Mutations in a minibinder against a cyanobacterial thioredoxin domain-containing protein

The target was a thioredoxin domain-containing protein from Cyanobacteriota, possibly a single domain of it.

Target sequence: MDSPLIGQYAPDFELPGADGAIHHLARYLEQHRAIVVVFICNHCPYVKLYLDRLKQLQTELQSQGVAVIGINPNDEKQFPEDSYENMLTFAAEHQLNFLYLRDMNQDVAQSFKAEKTPHAFLLNREGIVQYAGAIDDNEDSTAVKVPYLKNAIAALLNQAAIAPVSTAPVGCSIKWRN

Starting binder sequence: QPNEDDDALLQMAMREMIEIRLRINELERRGGGSGADAEEIRQLQEQREAYEDFLIEQFRQRYRRRQRWRRRRRRRQ

In silico complex, binder last:
């Protein structure tokens, strides 16, 4: 069983964004206290249930030096809605307030060992993975009992121990090519 | 190191894919059923695939270079 990259450097990446620009992880690590990398897609019902929570997270965290970066790794031949050009429409329709990048060849998702959408990875300023897994414990926002990702971020920013460091992601399986 | 000319070419390909999608959407809203519209959609889809293939290869090459560069810098620290 592949494990999360807890305690290891995250893979670097440079990817096209829905904003028409090219974005490089290393630049964001230099400018932030922490980075949340979250694998998402346009098609997945679980992702749609989590969009408002991710937007709220970015709103709450931006003044604390934390940025959310979304990455869509899905094979567009299986789900055309997940194409790069459709990400622009999706980001506008949902008024995303975080970066949304396209992993066309799936190298980044493979290197992160991502399995699901959504699947979150919390990086400290050195780019070391501090938490990997679910955003929280329930797709129904009114039934959440443990906000795993938010707790991990708070612990990181307060220099406290993160527990748990890993949870099982719950969502749609990433749509791999071949 | 990436240079501005390489980024500009990639960004132009990215914009072309968006413009192609917008054109296809417009043709589909008009019904998309006429022979001329259906053929235009098919040709646009082929052009779109060519841009995507180009971008896939370009970003794969950048990814491989970035991983080698990143590993060497981390080892020195």
């Amino acid at each position: 069983m592949d494990s999360p990259l807890i305690g290891q450097y995250a893979p670097d990446f440079e990817l096209p964004g829905a904003d028409g620009a090219i974005h490089h992880l290393a630049r964001y690590l230099e400018q932030h206290r922490a980075i949340v990398v979250v694998f998402i897609c346009n098609h997945c019902p679980y992702v749609k249930l989590y969009l408002d929570r991710l937007k709220q997270l970015q709103t709450e965290l931006q003044s604390q030096g934390v940025a959310v970066i979304g990455i869509n790794p899905n094979d567009e031949k299986q789900f055309p809605e997940d194409s790069y050009e459709n990400m622009l429409t999706f980001a506008a329709e949902h008024q995303l307030n975080f970066l949304y990048l396209r992993d066309m060849n799936q190298d980044v998702a493979q290197s992160f060992k991502a399995e699901k959408t959504p699947h979150a990875f919390l990086l400290n300023r050195e780019g070391i993975v501090q938490y990997a897994g679910a955003i929280d414990d329930n797709e129904d926002s009114t039934a959440v009992k443990v906000p795993y990702l938010k707790n991990a971020i708070a612990a990181l920013l307060n220099q406290a121990a993160i527990a748990p460091v890993s949870t099982a992601p719950v969502g749609c399986s990433i749509k791999w090519r071949n | 190191q990436p240079n501005e000319d390489d980024d500009a070419l990639l960004q132009m390909a990215m914009r072309e894919m968006i413009e192609i999608r917008l054109r296809i959407n417009e043709l589909e809203r008009r019904g998309g059923g006429s022979g001329a519209d259906a053929e235009e959609i098919r040709q646009l889809q082929e052009q779109r695939e060519a841009y995507e293939d180009f971008l896939i290869e370009q970003f794969r090459q950048r990814y491989r270079r970035r991983q080698r560069w990143r590993r060497r810098r981390r080892r020195r620290q």

All structures and changes in binding described here were predicted by computation, and none was measured.

The first mutant, Arg21→Glu, altered a residue in the binder's first helix that formed a salt bridge with target Glu85. It was predicted to be very harmful. The new glutamate still lay against Glu85, so an attraction between opposite charges had probably become a repulsion.

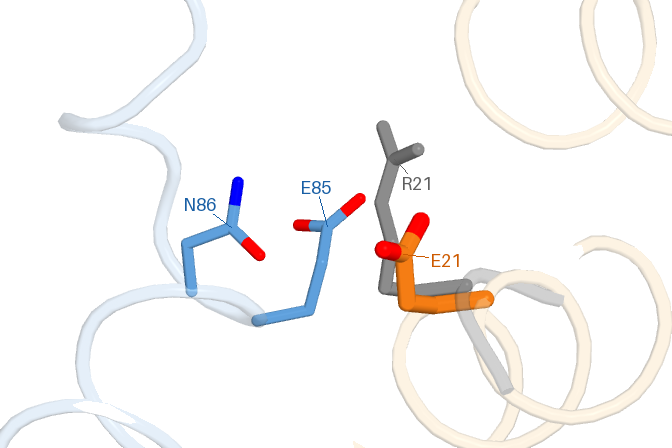
Arg21→Glu beside target Glu85 and Asn86, with the old side chain in gray, the new one in orange and target residues in blue. In every panel, a dashed line is a polar contact in that particular model; a bond that most other predictions lack is treated as absent in the text.

Leu55→Ala shortened a side chain in the second helix that rested on target Met104. This too was predicted to be very harmful. The complex could not be modelled reliably, perhaps because a methyl group was too small to maintain the hydrophobic contact.

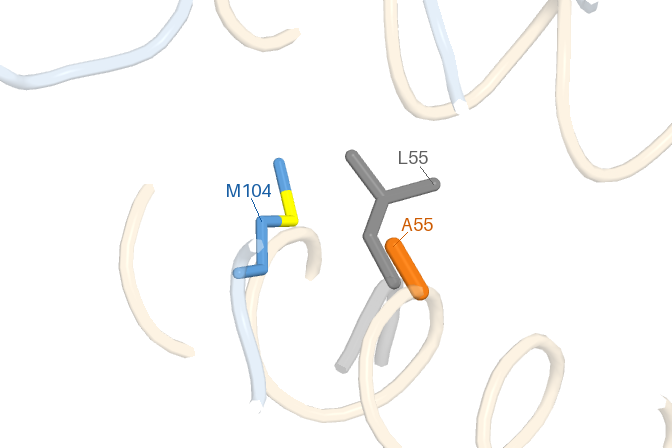
Leu55→Ala and target Met104.

Leu10→His replaced a first-helix leucine that lay against target Ile22. The prediction was of severe harm, and no dependable binding position emerged. A polar imidazole ring was presumably a poor partner for the aliphatic isoleucine.

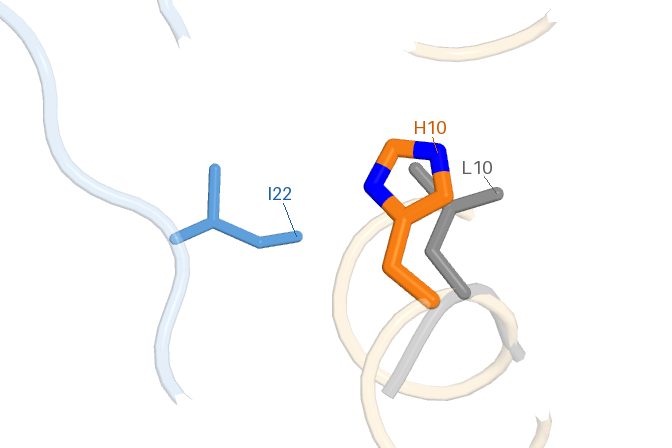
Leu10→His near target Ile22, with the mutant laid onto the earlier design's pose.

Leu55→Phe put an aromatic ring in place of the leucine touching target Met104. It was predicted to be harmful, though less so than alanine. The ring reached target Pro16 as well as Met104, and binder Glu52 gained contact with Met104 and a salt bridge to target Lys77. These gains did not explain the decline, but the two substitutions together suggested that the site preferred leucine's size and shape.

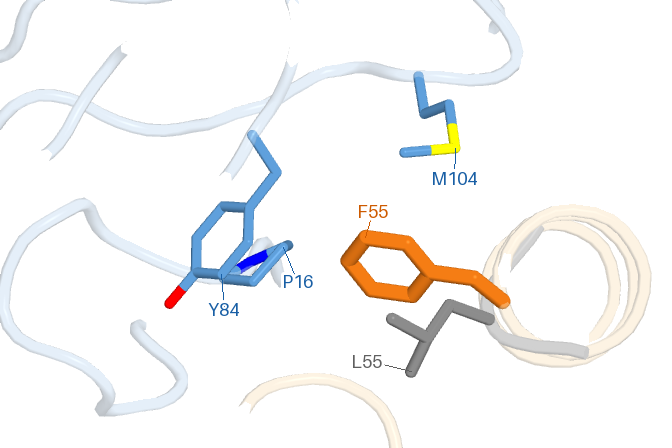
Leu55→Phe among target Pro16, Tyr84 and Met104.

Arg66→Thr removed a second-helix arginine that paired with target Glu14 and leaned on His24. The mutation was predicted to be highly harmful, and the binder's placement became uncertain. Threonine probably lacked both the reach and the charge to engage Glu14.

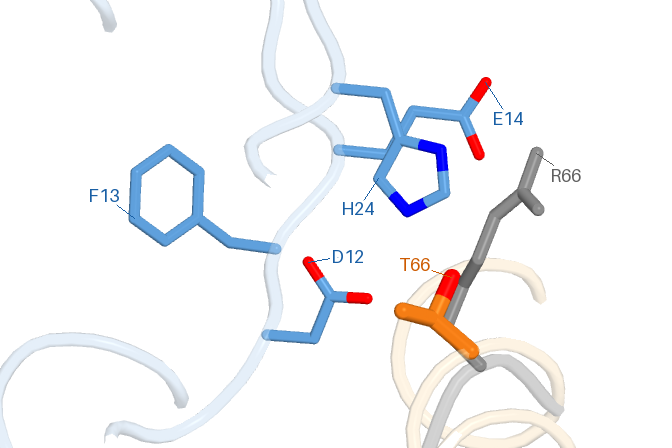
Arg66→Thr near target Asp12, Phe13, Glu14 and His24.

Ile18→Val trimmed one carbon from a first-helix residue in contact with target Tyr84 and Leu88. It was predicted to be helpful, and this mutant became the best design so far. Valine touched target Glu85 instead, while binder Glu52 formed a salt bridge with target Arg177. The smaller side chain may have let the helix settle more comfortably against the target.

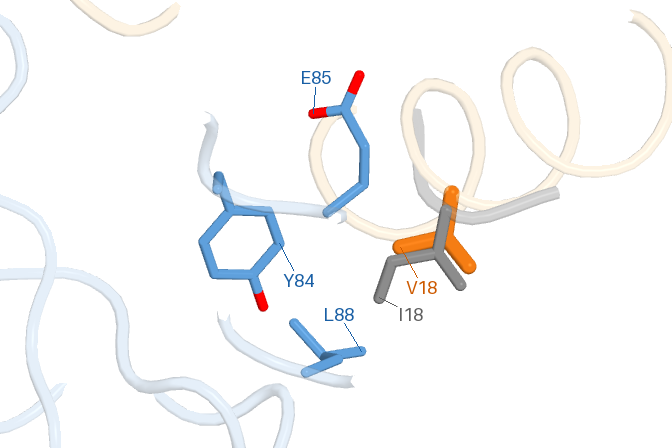
Ile18→Val beside target Tyr84, Glu85 and Leu88.

On this Val18 background, Arg62→Leu replaced a second-helix arginine that also formed a salt bridge with target Glu14. The result was predicted to be very harmful. The binder adopted a different pose, in which the leucine had no lasting contact with the target. A nonpolar side chain could offer the carboxylate neither charge nor hydrogen bonds, which may have unsettled the original arrangement.

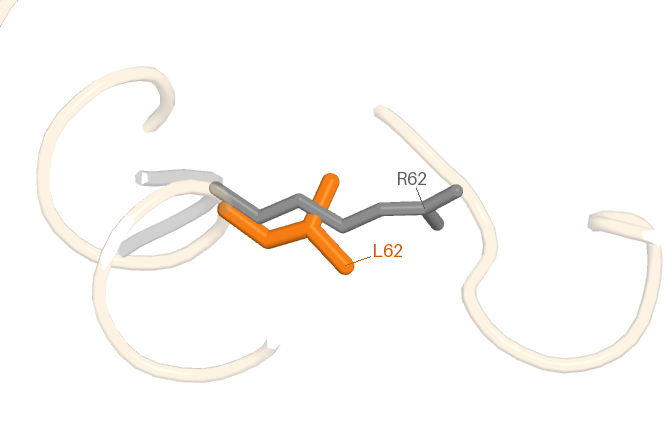
Arg62→Leu, with the old binder laid onto the new pose and no target residue near enough to be drawn.

Asp7→Thr + Arg62→Leu + Gln67→Asn changed binder residues that, respectively, touched target Ile22, paired with Glu14 and hydrogen-bonded to the backbone of Asp12. The combination was predicted to be very harmful and gave no trustworthy model of the complex. Leu62 alone had been enough for a large decline, so little could be learned about the other two mutations.

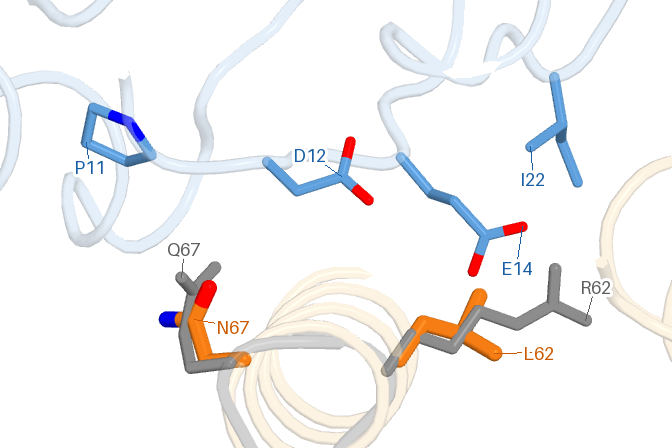
Arg62→Leu and Gln67→Asn near target Pro11, Asp12, Glu14 and Ile22, with the mutant laid onto the earlier design's pose.

Pro2→Ser + Tyr63→Phe + Gln67→Asn followed. Binder Pro2 had no stable target contact, Tyr63 lay on target Asp107 and Val108 and hydrogen-bonded to Ser111, and Gln67 bonded to the Asp12 backbone. The set was predicted to be helpful, and all three mutations joined Val18 in the best design so far.

Phe63 gave up the Ser111 bond but added target Pro11 to its other contacts. Asn67 kept the backbone bond and also fitted against Pro11 and Asp12, while Ser2 remained free. Elsewhere, binder Gln11 gained a hydrogen bond to the backbone of target Gly20, and the Glu52 bridge to Arg177 disappeared. Closer packing around Pro11 was a plausible cause of the gain, although no single mutation could be credited.

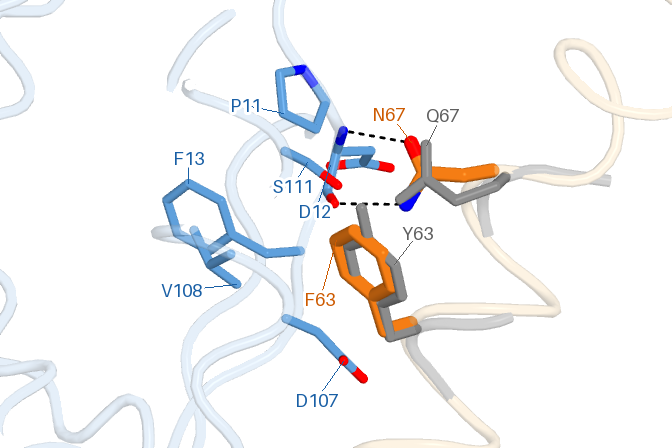
Tyr63→Phe and Gln67→Asn among target Pro11, Asp12, Asp107, Val108 and Ser111.

In Gln1→Pro + Asp7→Thr + Arg66→Asn, the first binder residue had no regular partner, and Asp7 touched target Ile22 close to the like-charged Glu14. Arg66 by now lay on target Asp12 and His24 while pairing with Glu14. This mutant was predicted to be harmful. Pro1 made no steady contact, Thr7 only grazed Ile22, and Asn66 kept Asp12 but lost His24 and exchanged the salt bridge for a hydrogen bond. Binder Asn67 also left target Pro11. These losses may have outweighed the return of the bridge from binder Glu52 to target Arg177.

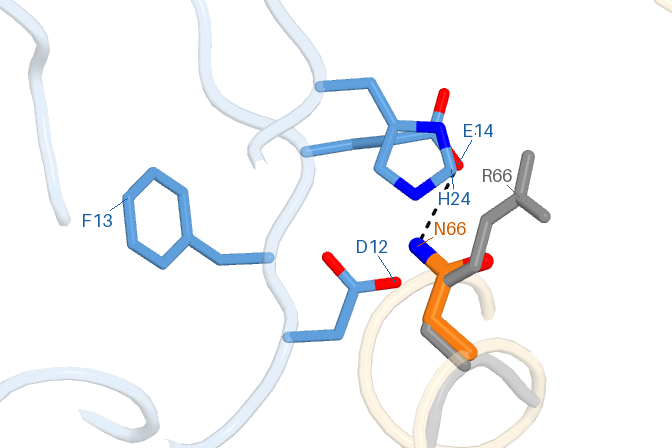
Arg66→Asn near target Asp12, Phe13, Glu14 and His24.

Gln1→Pro + Arg66→Asn + Arg68→Glu again replaced the arginine paired with target Glu14, along with two binder residues that made no persistent contact. It was predicted to be harmless, but with no clear gain it was not carried forward. Asn66 again touched target Asp12 and hydrogen-bonded to Glu14, and neither Pro1 nor Glu68 engaged the target. The contacts did not show why the loss of the salt bridge was tolerated here.

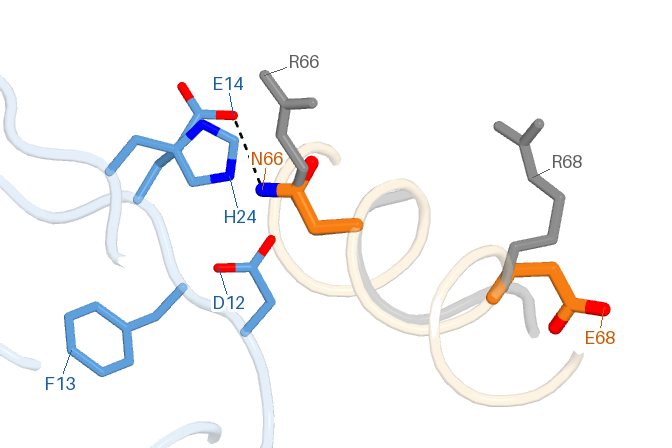
Arg66→Asn and Arg68→Glu near target Asp12, Phe13, Glu14 and His24.

Val18→Leu + Glu49→Val + Arg66→Glu altered the binder's contact with target Glu85, a marginal one with Lys77, and the pairing with Glu14. Together they were predicted to be severely harmful, leaving the binding geometry unresolved. A glutamate facing target Asp12 and Glu14 would be expected to repel them, and leucine may have crowded position 18, but the effects could not be separated.

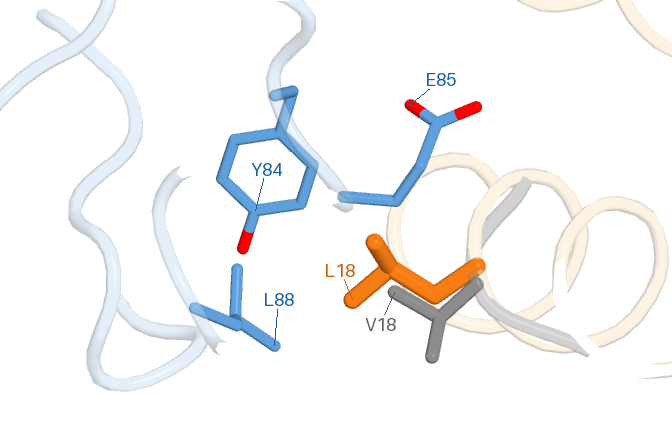
Val18→Leu near target Tyr84, Glu85 and Leu88, with the mutant laid onto the earlier design's pose.

Arg62→Leu was then tested alone in the design carrying Phe63 and Asn67, where the arginine still paired with target Glu14. Once more it was predicted to be very harmful. The pose changed and the leucine found no stable partner, so the improvements nearby had apparently not made a hydrophobic residue acceptable there.

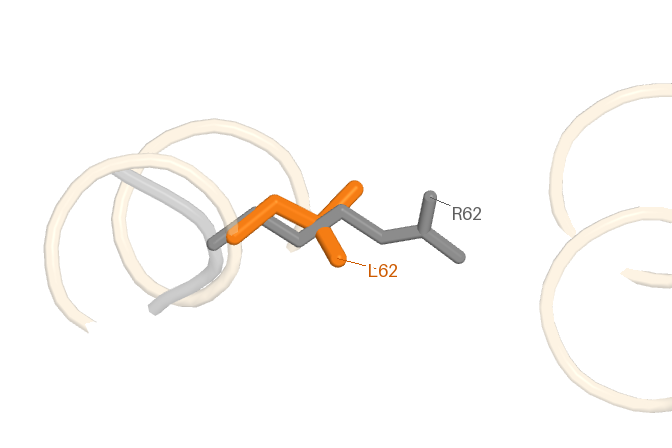
Arg62→Leu, with the old binder laid onto the new pose, where no target residue is close enough to show.

Arg21→Ala + Glu28→Arg + Gln45→Glu replaced the arginine paired with target Glu85 and two binder residues without lasting contacts. The mutant was predicted to be very harmful. Ala21 touched target Tyr84 and Glu85, Arg28 brushed Glu85 and Asn86, and Glu45 brought a negative charge close to Glu85. The first helix gained contacts with target Tyr84 and Leu88, but binder Asp7 left Ile22 and Gln11 lost its bond to Gly20. A less favorable charge balance around Glu85 probably contributed.

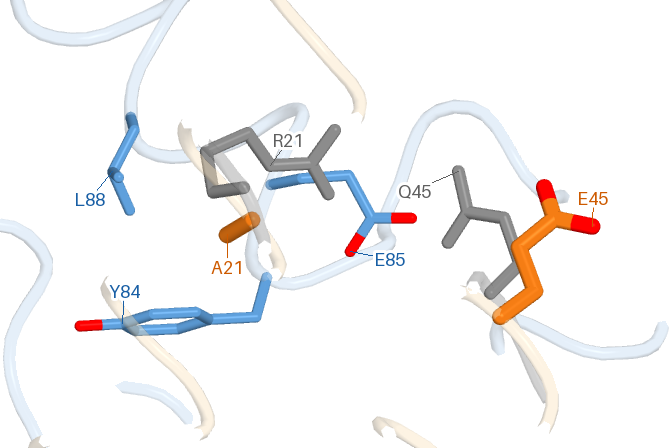
Arg21→Ala and Gln45→Glu near target Tyr84, Glu85 and Leu88, with the old binder laid onto the new pose.

Glu52→Lys + Ile56→Met + Arg62→Gln involved three second-helix residues. Glu52 sat near the like-charged target Glu76, Ile56 touched Met104 and made a backbone hydrogen bond with Asn105, and Arg62 paired with Glu14. The combination was predicted to be harmless, with essentially no net change, and was not retained.

Lys52 formed a salt bridge with Glu76, and Met56 kept the old contacts while also resting on Asn105, but Gln62 scarcely reached Glu14. Among other shifts, binder Arg21 lost its bridge to target Glu85 and Gln11 its bond to Gly20. Gains and losses may have cancelled. Position 62 evidently did not require arginine in this context, and polar glutamine may have suited it better than leucine.

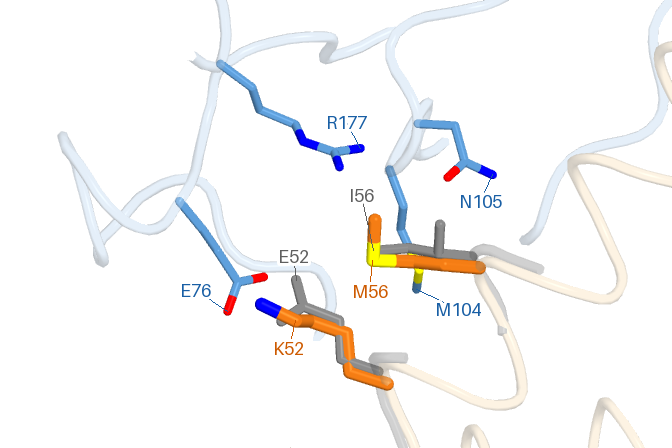
Ile56→Met and Glu52→Lys among target Glu76, Met104, Asn105 and Arg177.

Met14→Ser shortened a first-helix side chain that spanned target Pro16, Gly20 and Tyr84. It was predicted to be highly harmful, and the binder could no longer be placed with confidence. A small polar serine probably left this largely nonpolar surface uncovered.

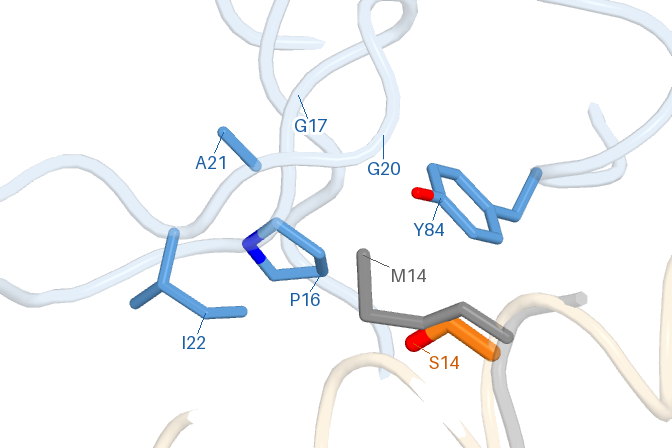
Met14→Ser among target Pro16, Gly20, Ile22 and Tyr84.

Arg66→Asn was next made by itself, removing the arginine that touched target Asp12 and His24 and paired with Glu14. Alone, it was predicted to be harmful. Asparagine kept the Asp12 contact and hydrogen-bonded to Glu14, but lost His24 and the charge pairing. The mutation could therefore account for the decline of the earlier mutant that also carried Pro1 and Thr7, whereas its cost appeared to have been offset in the one with Pro1 and Glu68.

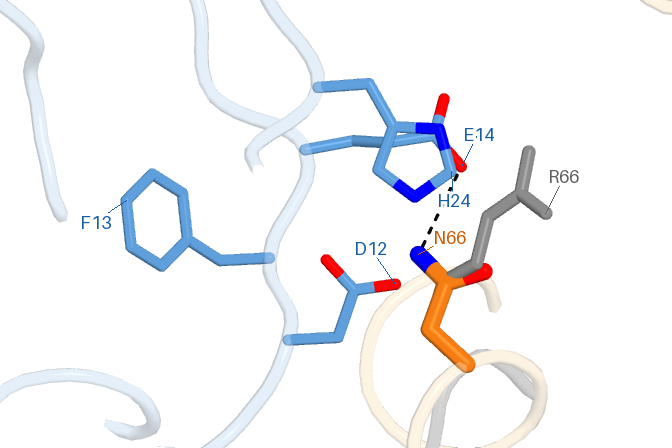
Arg66→Asn alone, near target Asp12, Phe13, Glu14 and His24.

Asp7→Leu + Gln11→Ala + Asn67→Ile replaced three polar binder residues. Asp7 and Gln11 both touched target Ile22, Gln11 bonded to the Gly20 backbone, and Asn67 lay on Pro11 and bonded to the Asp12 backbone. The set was predicted to be very harmful. Leu7 stayed on Ile22, but Ala11 made only faint contact, Ile67 made none that lasted, and binder Phe63 left Pro11. Losing both hydrogen bonds to the target backbone probably mattered, and a new salt bridge from binder Arg66 to target Asp12 did not make up for the changes.

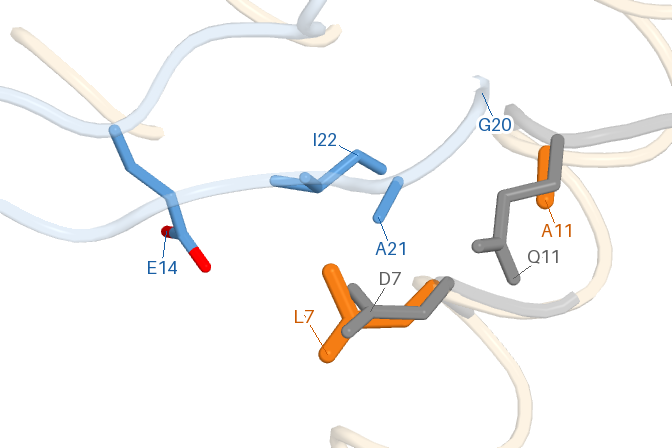
Gln11→Ala and Asp7→Leu near target Glu14, Gly20, Ala21 and Ile22.

The best design overall was thus the starting binder with Pro2→Ser + Ile18→Val + Tyr63→Phe + Gln67→Asn. It was predicted to bind better than the start, and its interface was modelled with confidence.

Final binder sequence: QSNEDDDALLQMAMREMVEIRLRINELERRGGGSGADAEEIRQLQEQREAYEDFLIEQFRQRFRRRNRWRRRRRRRQ

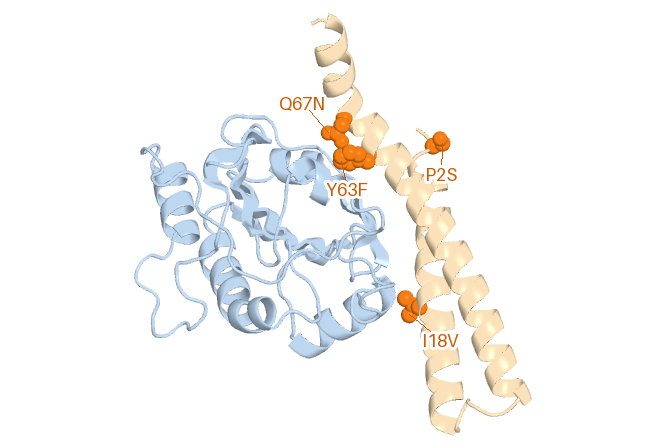
The whole final complex, with the target in pale blue, the binder in pale orange and the side chains that differ from the start as orange spheres.

Overall, the predictions favored a hydrophobic center bordered by positive charge. On the binder, the center comprised Leu10 against target Ile22, Met14 across Pro16, Gly20 and Tyr84, and Leu55 on Met104, alongside the untested Phe59. Size mattered, since valine was preferred to isoleucine at 18, and leucine to both alanine and phenylalanine at 55. At the border, the predictions favored arginine at binder position 21 for target Glu85, and at 62 and 66 for Glu14. They also supported Phe63 and Asn67 as a pair around target Pro11, and amide side chains at 11 and 67 that could bond to the target backbone, although these were tested only in combinations. They argued against small or polar replacements at 10, 14 and 55, leucine at 62, and new acidic side chains facing target Glu85 or Glu14.